# Binding a phosphopantetheine-binding protein from Roseobacter

The binder covers a largely helical surface of the target, a phosphopantetheine-binding protein from Roseobacter, where nonpolar side chains lie among charged ones. It is a 75-residue minibinder that makes contact through its first and third helices. All structures and binding outcomes here are computed predictions, not measurements.

Target sequence: MNHAHPAERSSDHLVDTAVARVCASVGLAPVKSNDTSLADHGLPSLQMAHLVLTLEELIGAEFTEDELALAHWRSPARIKAMLAQRMPPAALSDPHEENDPKGF

Starting binder: MSRKEEVYEEALELFTKIFSANKGNISIEELEKEFKEFFREKLGEELSEEDINKITGEFVSKALKYLKIFEKANA

Predicted complex (target, then binder):
């Protein structure tokens, strides 16, 4: 694995980038665990709004009202799970799991 | 990163600083004045005054909308 030049174009990398930018902008320590409560880390309402807007810029799209539901924004893990379902939509439309015909 | 992306990031940082300094007691008109001056300084040679006003209103409206969503959770 090339640790010096990772090809990190996944939605997970974008979340980490956005969280790091928001923390740096207000002098907070980086978040080290995906399960960290962002509120407990020190991101109150204003910084959470900043985080959402930063992520929208990074993904190039606006979040829906369902995606803005507070449960999605409690931790990096929750945000990453929400984004994974959104991006890319074609992979989420694969119906083979629904029928489970042979399981190849 | 493009210059427009850099300006947008600077706008987000400015929003946080202005709103924190006023403890949320700043009017939409005052916010629009601040961001109109910001966007004019950064993009005024490229955009008309009408376009500056448009992006200012869109940015401020959206930032306040998202802030209110998270404020309801913390109340």
């Amino acid at each position: 694995m090339n640790h010096a030049h990772p090809a990190e174009r996944s939605s997970d990398h974008l979340v980490d980038t956005a969280v790091a930018r928001v923390c740096a902008s207000v002098g907070l320590a980086p978040v080290k665990s995906n399960d960290t409560s962002l509120a407990d880390h020190g991101l109150p309402s204003l910084q959470m709004a900043h985080l959402v807007l930063t992520l929208e810029e990074l993904i190039g799209a606006e979040f829906t009202e369902d995606e803005l539901a507070l449960a999605h924004w409690r931790s990096p893990a929750r945000i990453k799970a929400m984004l994974a379902q959104r991006m890319p939509p074609a992979a989420l439309s694969d119906p083979h799991e629904e029928n489970d015909p042979k399981g190849f | 990163m493009s210059r427009k992306e850099e300006v947008y990031e600077e706008a987000l940082e400015l929003f946080t600083k202005i709103f924190s300094a006023n403890k949320g007691n700043i009017s939409i008109e005052e916010l629009e004045k601040e961001f109109k001056e910001f966007f004019r300084e950064k993009l005024g040679e490229e955009l008309s005054e009408e376009d500056i006003n448009k992006i200012t209103g869109e940015f401020v409206s959206k930032a306040l909308k998202y802030l209110k969503i998270f404020e309801k959770a913390n109340a």

Each trial mutates the binder and is compared with the best design so far.

## The nonpolar patch and its charged border

Binder Glu9 forms a salt bridge with target Arg21, while Phe70 packs against target Ser45, Met48, Ala49, Val52, Leu70 and Trp73. Could Glu9→Arg + Phe70→Thr boost binding? No, predicted binding falls sharply. No reliable bound arrangement emerges. Threonine may be too small for that patch, but either mutation could be responsible.

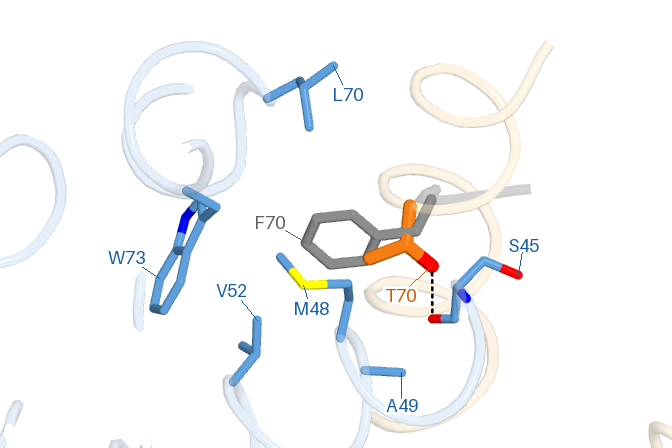
Phe70→Thr, with the old side chain gray, the new one orange and target residues, including Met48 and Trp73, blue. Dashes in these pictures mark polar contacts in a single prediction; only those that persist from model to model count as bonds in the text.

Binder Lys62 touches target Leu53 and forms salt bridges with Glu56 and Glu62. Would Glu9→Asp + Lys62→Arg change binding? No, the prediction is essentially the same. Both mutations preserve charge, and the salt bridges survive.

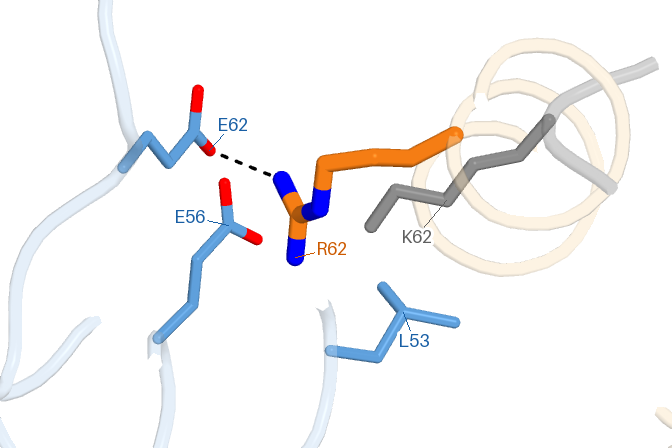
Lys62→Arg beside target Leu53, Glu56 and Glu62.

What verdict would you give Phe70→Lys, which replaces the ring lying against target Met48 and Trp73? Unfavourable; predicted binding drops steeply. The binder has no convincing placement, probably because a charged, flexible chain suits this nonpolar patch poorly.

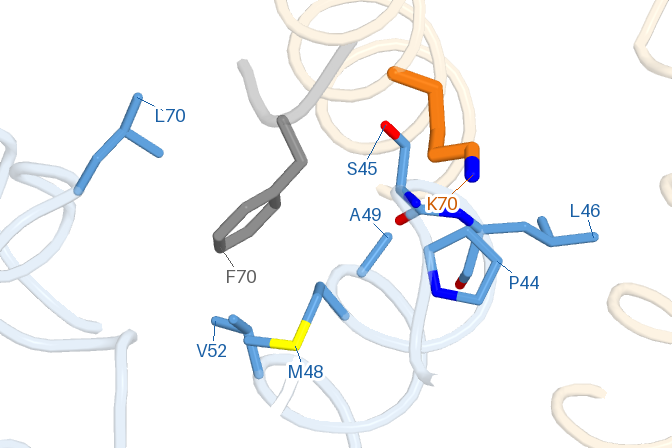
Phe70→Lys, overlaid on the earlier pose, near target Met48, Ala49 and Val52.

Binder Leu67 rests on target Ser45 and Leu46, and Ile69 on target Leu68. Is the Leu67→Gln + Ile69→Ala variant stronger or weaker? Weaker, by prediction. Gln67 keeps only Leu46, Ala69 has no lasting contact, and binder Phe70 and Asn74 lose their hydrogen bonds to Ser45. Less packing may loosen this end of the helix.

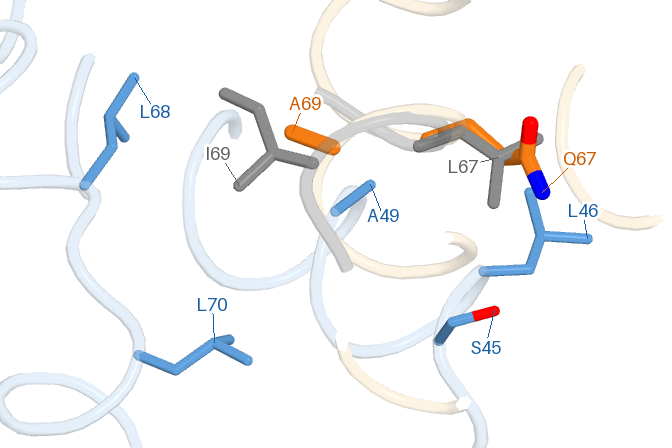
Leu67→Gln + Ile69→Ala near target Ser45, Leu46 and Leu68.

## The edge around target Glu57

Binder Glu5 only grazes target Glu57. What is the expected outcome of Glu5→Asp? Probably unchanged binding. Asp5 sits near the like-charged Glu57, but exchanging acids at the periphery seems to matter little.

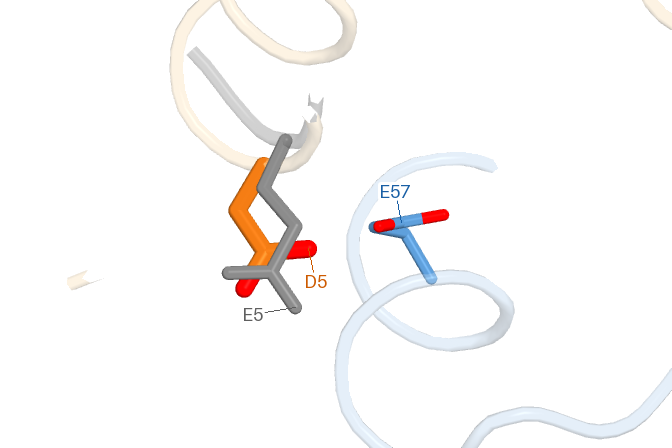
Glu5→Asp beside target Glu57.

Binder Tyr8 lies against target Glu57, and Leu12 against His50 and Leu53. Does Tyr8→Glu + Leu12→Ile make a better binder? Yes, it is predicted to bind better and becomes the best design so far. Ile12 keeps both partners, while Glu8 hardly reaches Glu57. These contacts do not explain the gain, and neither mutation can be credited alone.

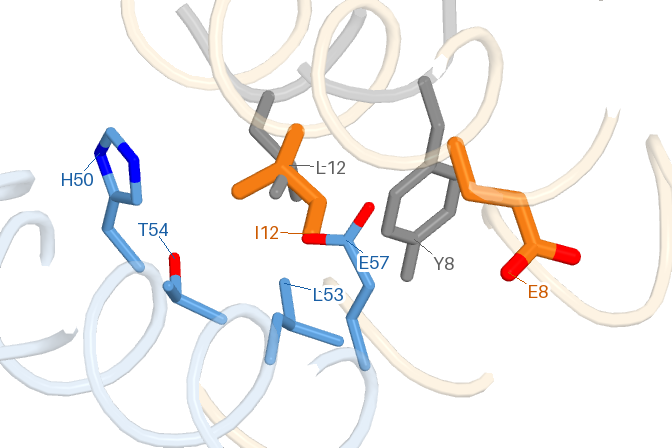
Tyr8→Glu + Leu12→Ile near target His50, Leu53 and Glu57.

## Around target Leu68

Binder Tyr66 packs against target Ala49, Val52, Leu53, Glu56 and Leu68, and hydrogen-bonds to Glu56. Could Tyr66→Trp strengthen binding? No, modelled binding is far weaker. No dependable pose is found, suggesting that the larger ring cannot fit or replace the hydroxyl's bond.

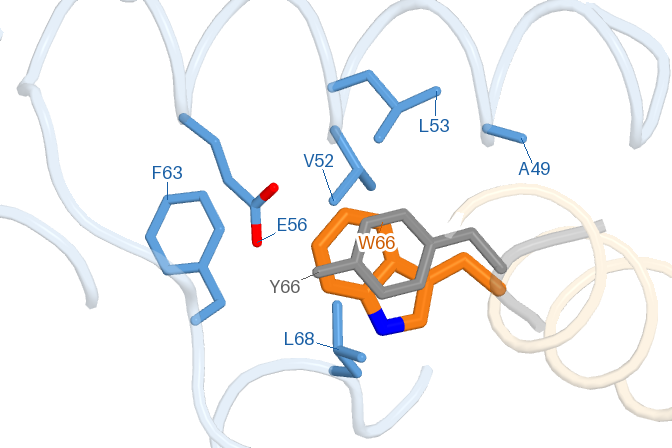
Tyr66→Trp among target Ala49, Val52, Leu53, Glu56 and Leu68.

Binder Glu6 has no lasting target contact, while Ile69 now touches target Leu68 and Leu70. Would Glu6→Lys + Ile69→Tyr bind any differently? No, computed binding is about level. Lys6 stays clear of the target, Tyr69 adds hydrogen bonds to both leucines' backbones, and binder Glu8 settles against Glu57. Extra contacts evidently need not bring a gain.

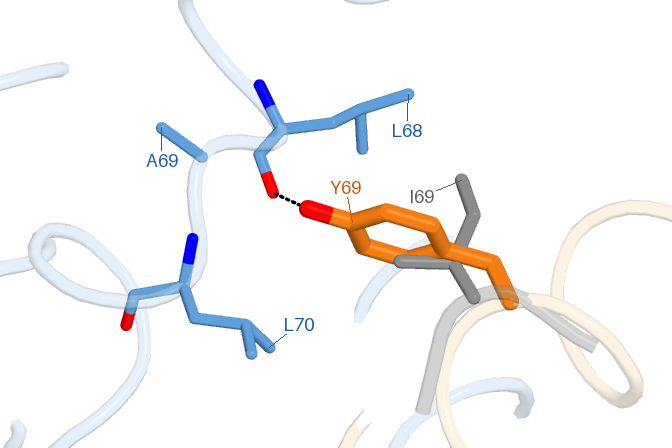
Ile69→Tyr beside target Leu68, Ala69 and Leu70.

## Along target Leu46, His50 and Leu53

Binder Phe19 leans on target Leu46. What is your verdict on Phe19→Gln? Favourable; predicted binding rises greatly, and the mutation is carried forward. Gln19 still touches Leu46, so the contacts leave the gain unexplained. Perhaps a polar side chain suits a partly exposed position.

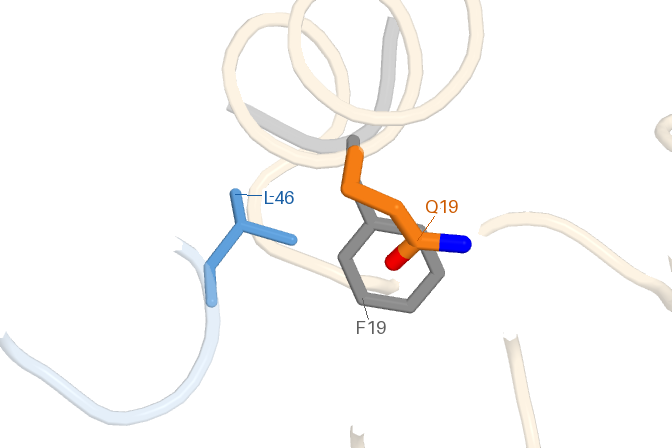
Phe19→Gln beside target Leu46.

Binder Thr16 touches target Leu46 and hydrogen-bonds to His50, while Glu9 still pairs with target Arg21. Is Glu9→Arg + Thr16→Val a stronger binder or a weaker one? Stronger in the prediction, and both mutations are kept. Val16 packs against Leu46 and His50, while binder Ile12 loses His50. Arg9 lies against Arg21 despite their like charges. Valine's nonpolar packing may outweigh the lost polar bonds, though its effect is not isolated. This also points to Phe70→Thr as the likelier problem in the first trial.

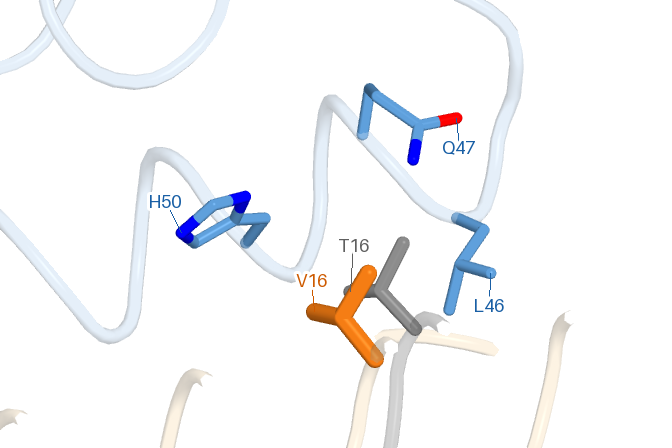
Thr16→Val near target Leu46, Gln47 and His50.

Binder Ile12 now touches only target Leu53, and Tyr66 retains its hydrogen bond to Glu56. What outcome is expected from Ile12→Val + Tyr66→Phe? Probably diminished binding. Both new residues keep their packing partners, but the hydrogen bond disappears and binder Phe15 leaves Leu46. The missing hydroxyl, the shorter valine or both may be responsible.

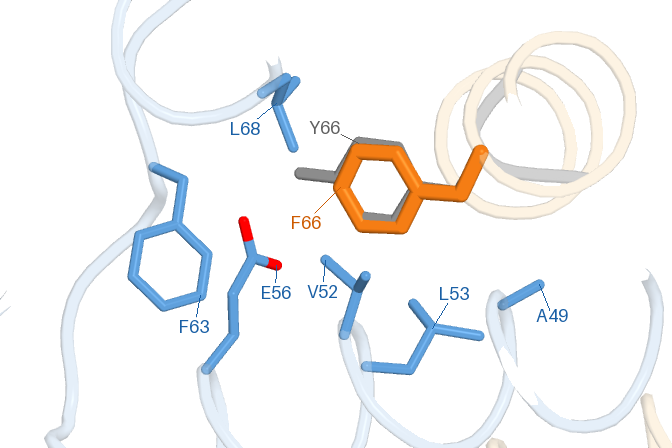
Tyr66→Phe among target Val52, Leu53, Glu56 and Leu68.

## The third helix, from target Ser45 to Glu62

Binder Ile69 contacts target Leu68 and Leu70, and Phe70 spans the patch from Ser45 to Trp73. Is Ile69→Ala + Phe70→Leu the better binder? No, it is predicted to be far poorer. Ala69 keeps only Leu68, and Leu70 of the binder reaches only Met48, Ala49 and Val52. Contacts shift elsewhere too, with binder Lys62 losing its salt bridge to Glu62. The smaller side chains probably leave the patch underfilled.

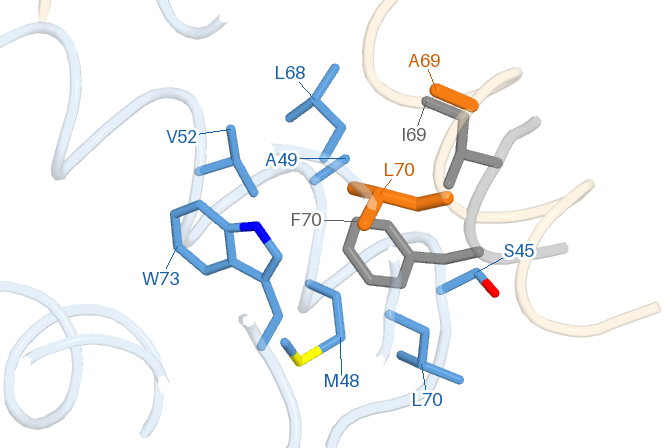
Ile69→Ala + Phe70→Leu near target Met48, Val52, Leu68, Leu70 and Trp73.

Binder Phe70 still covers that patch in the best design so far. Could Phe70→Lys boost binding in this background? No, predicted binding again falls sharply. No credible pose forms, so the first helix's mutations apparently cannot compensate for losing the ring.

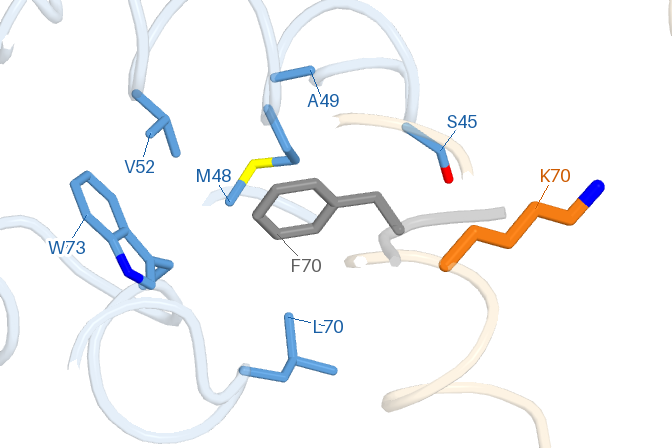
Phe70→Lys among target Met48, Val52, Leu70 and Trp73.

Binder Leu67 touches target Ser45 and Leu46, while Glu71 just brushes Ser45. Would Leu67→Phe + Glu71→His alter binding? Yes, modelled binding is weaker. Phe67 contacts only Leu46, His71 remains marginal, and binder Arg9 stops packing on Arg21. Like glutamine earlier, phenylalanine loses Ser45, hinting that leucine's shape fits better, though neither was tried alone.

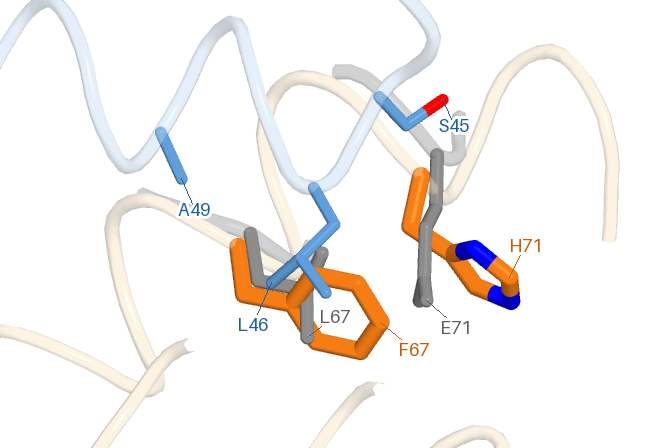
Leu67→Phe + Glu71→His near target Ser45, Leu46 and Ala49.

Binder Lys62 lies on target Leu53 and bridges to Glu56 and Glu62. What verdict does Lys62→Val earn? Unfavourable; computed binding drops greatly. The bound arrangement becomes uncertain. Valine lacks the reach and positive charge that lysine and arginine share, which probably explains the loss.

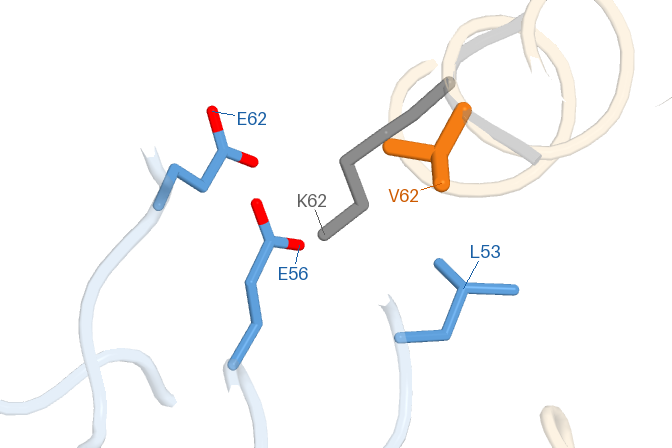
Lys62→Val, overlaid on the earlier pose, near target Leu53, Glu56 and Glu62.

Binder Ser20 scarcely meets target Leu46, while Leu67 packs against it and Ser45. Is Ser20→Tyr + Leu67→Pro stronger or weaker? Much weaker, by prediction. No trustworthy pose appears. Proline may disrupt the helix carrying Tyr66 and Phe70, although crowding by Tyr20 could contribute.

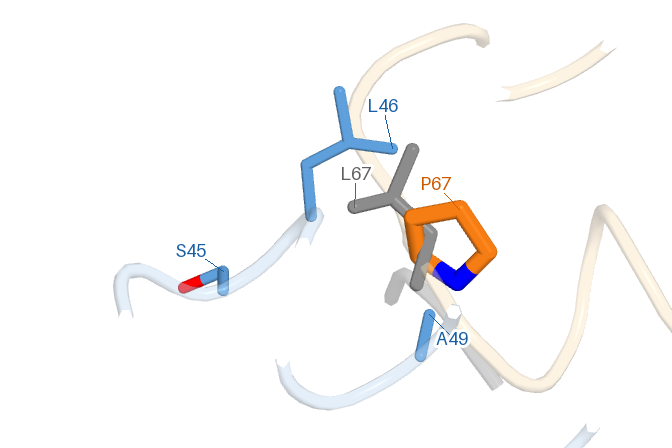
Leu67→Pro, overlaid on the earlier pose, near target Ser45, Leu46 and Ala49.

## What this target wants

The best design overall carries Tyr8→Glu + Glu9→Arg + Leu12→Ile + Thr16→Val + Phe19→Gln, all in the first helix, and is predicted to bind far better than the starting binder.

Final binder: MSRKEEVEREAIELFVKIQSANKGNISIEELEKEFKEFFREKLGEELSEEDINKITGEFVSKALKYLKIFEKANA

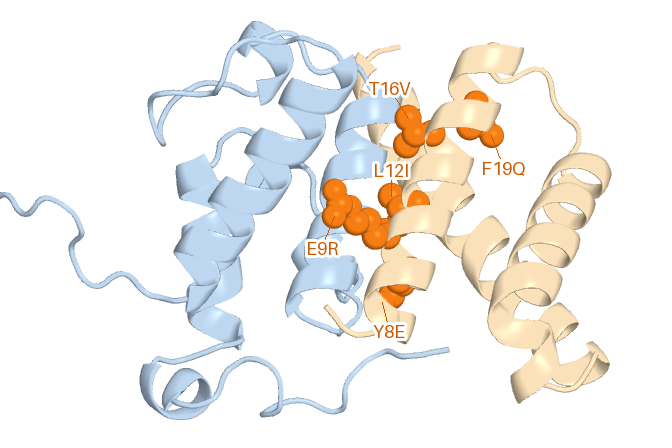
The final complex, with the target pale blue, the binder pale orange and the changed side chains as orange spheres.

The predictions favor a third helix with phenylalanine at binder position 70 to cover the nonpolar patch, tyrosine at 66 to pack and bond to target Glu56, and a long positive side chain at 62 for target Glu56 and Glu62. Leucine at 67 and a sizeable residue at 69 appear to support them.

On the first helix, they favor glutamine over phenylalanine at 19 and, less certainly, isoleucine at 12 and valine at 16, facing target Leu53, Leu46 and His50. Binder positions 5, 6 and 9 seem tolerant. They disfavor smaller or charged residues at 70, tryptophan at 66, a short uncharged residue at 62 and probably proline within the third helix.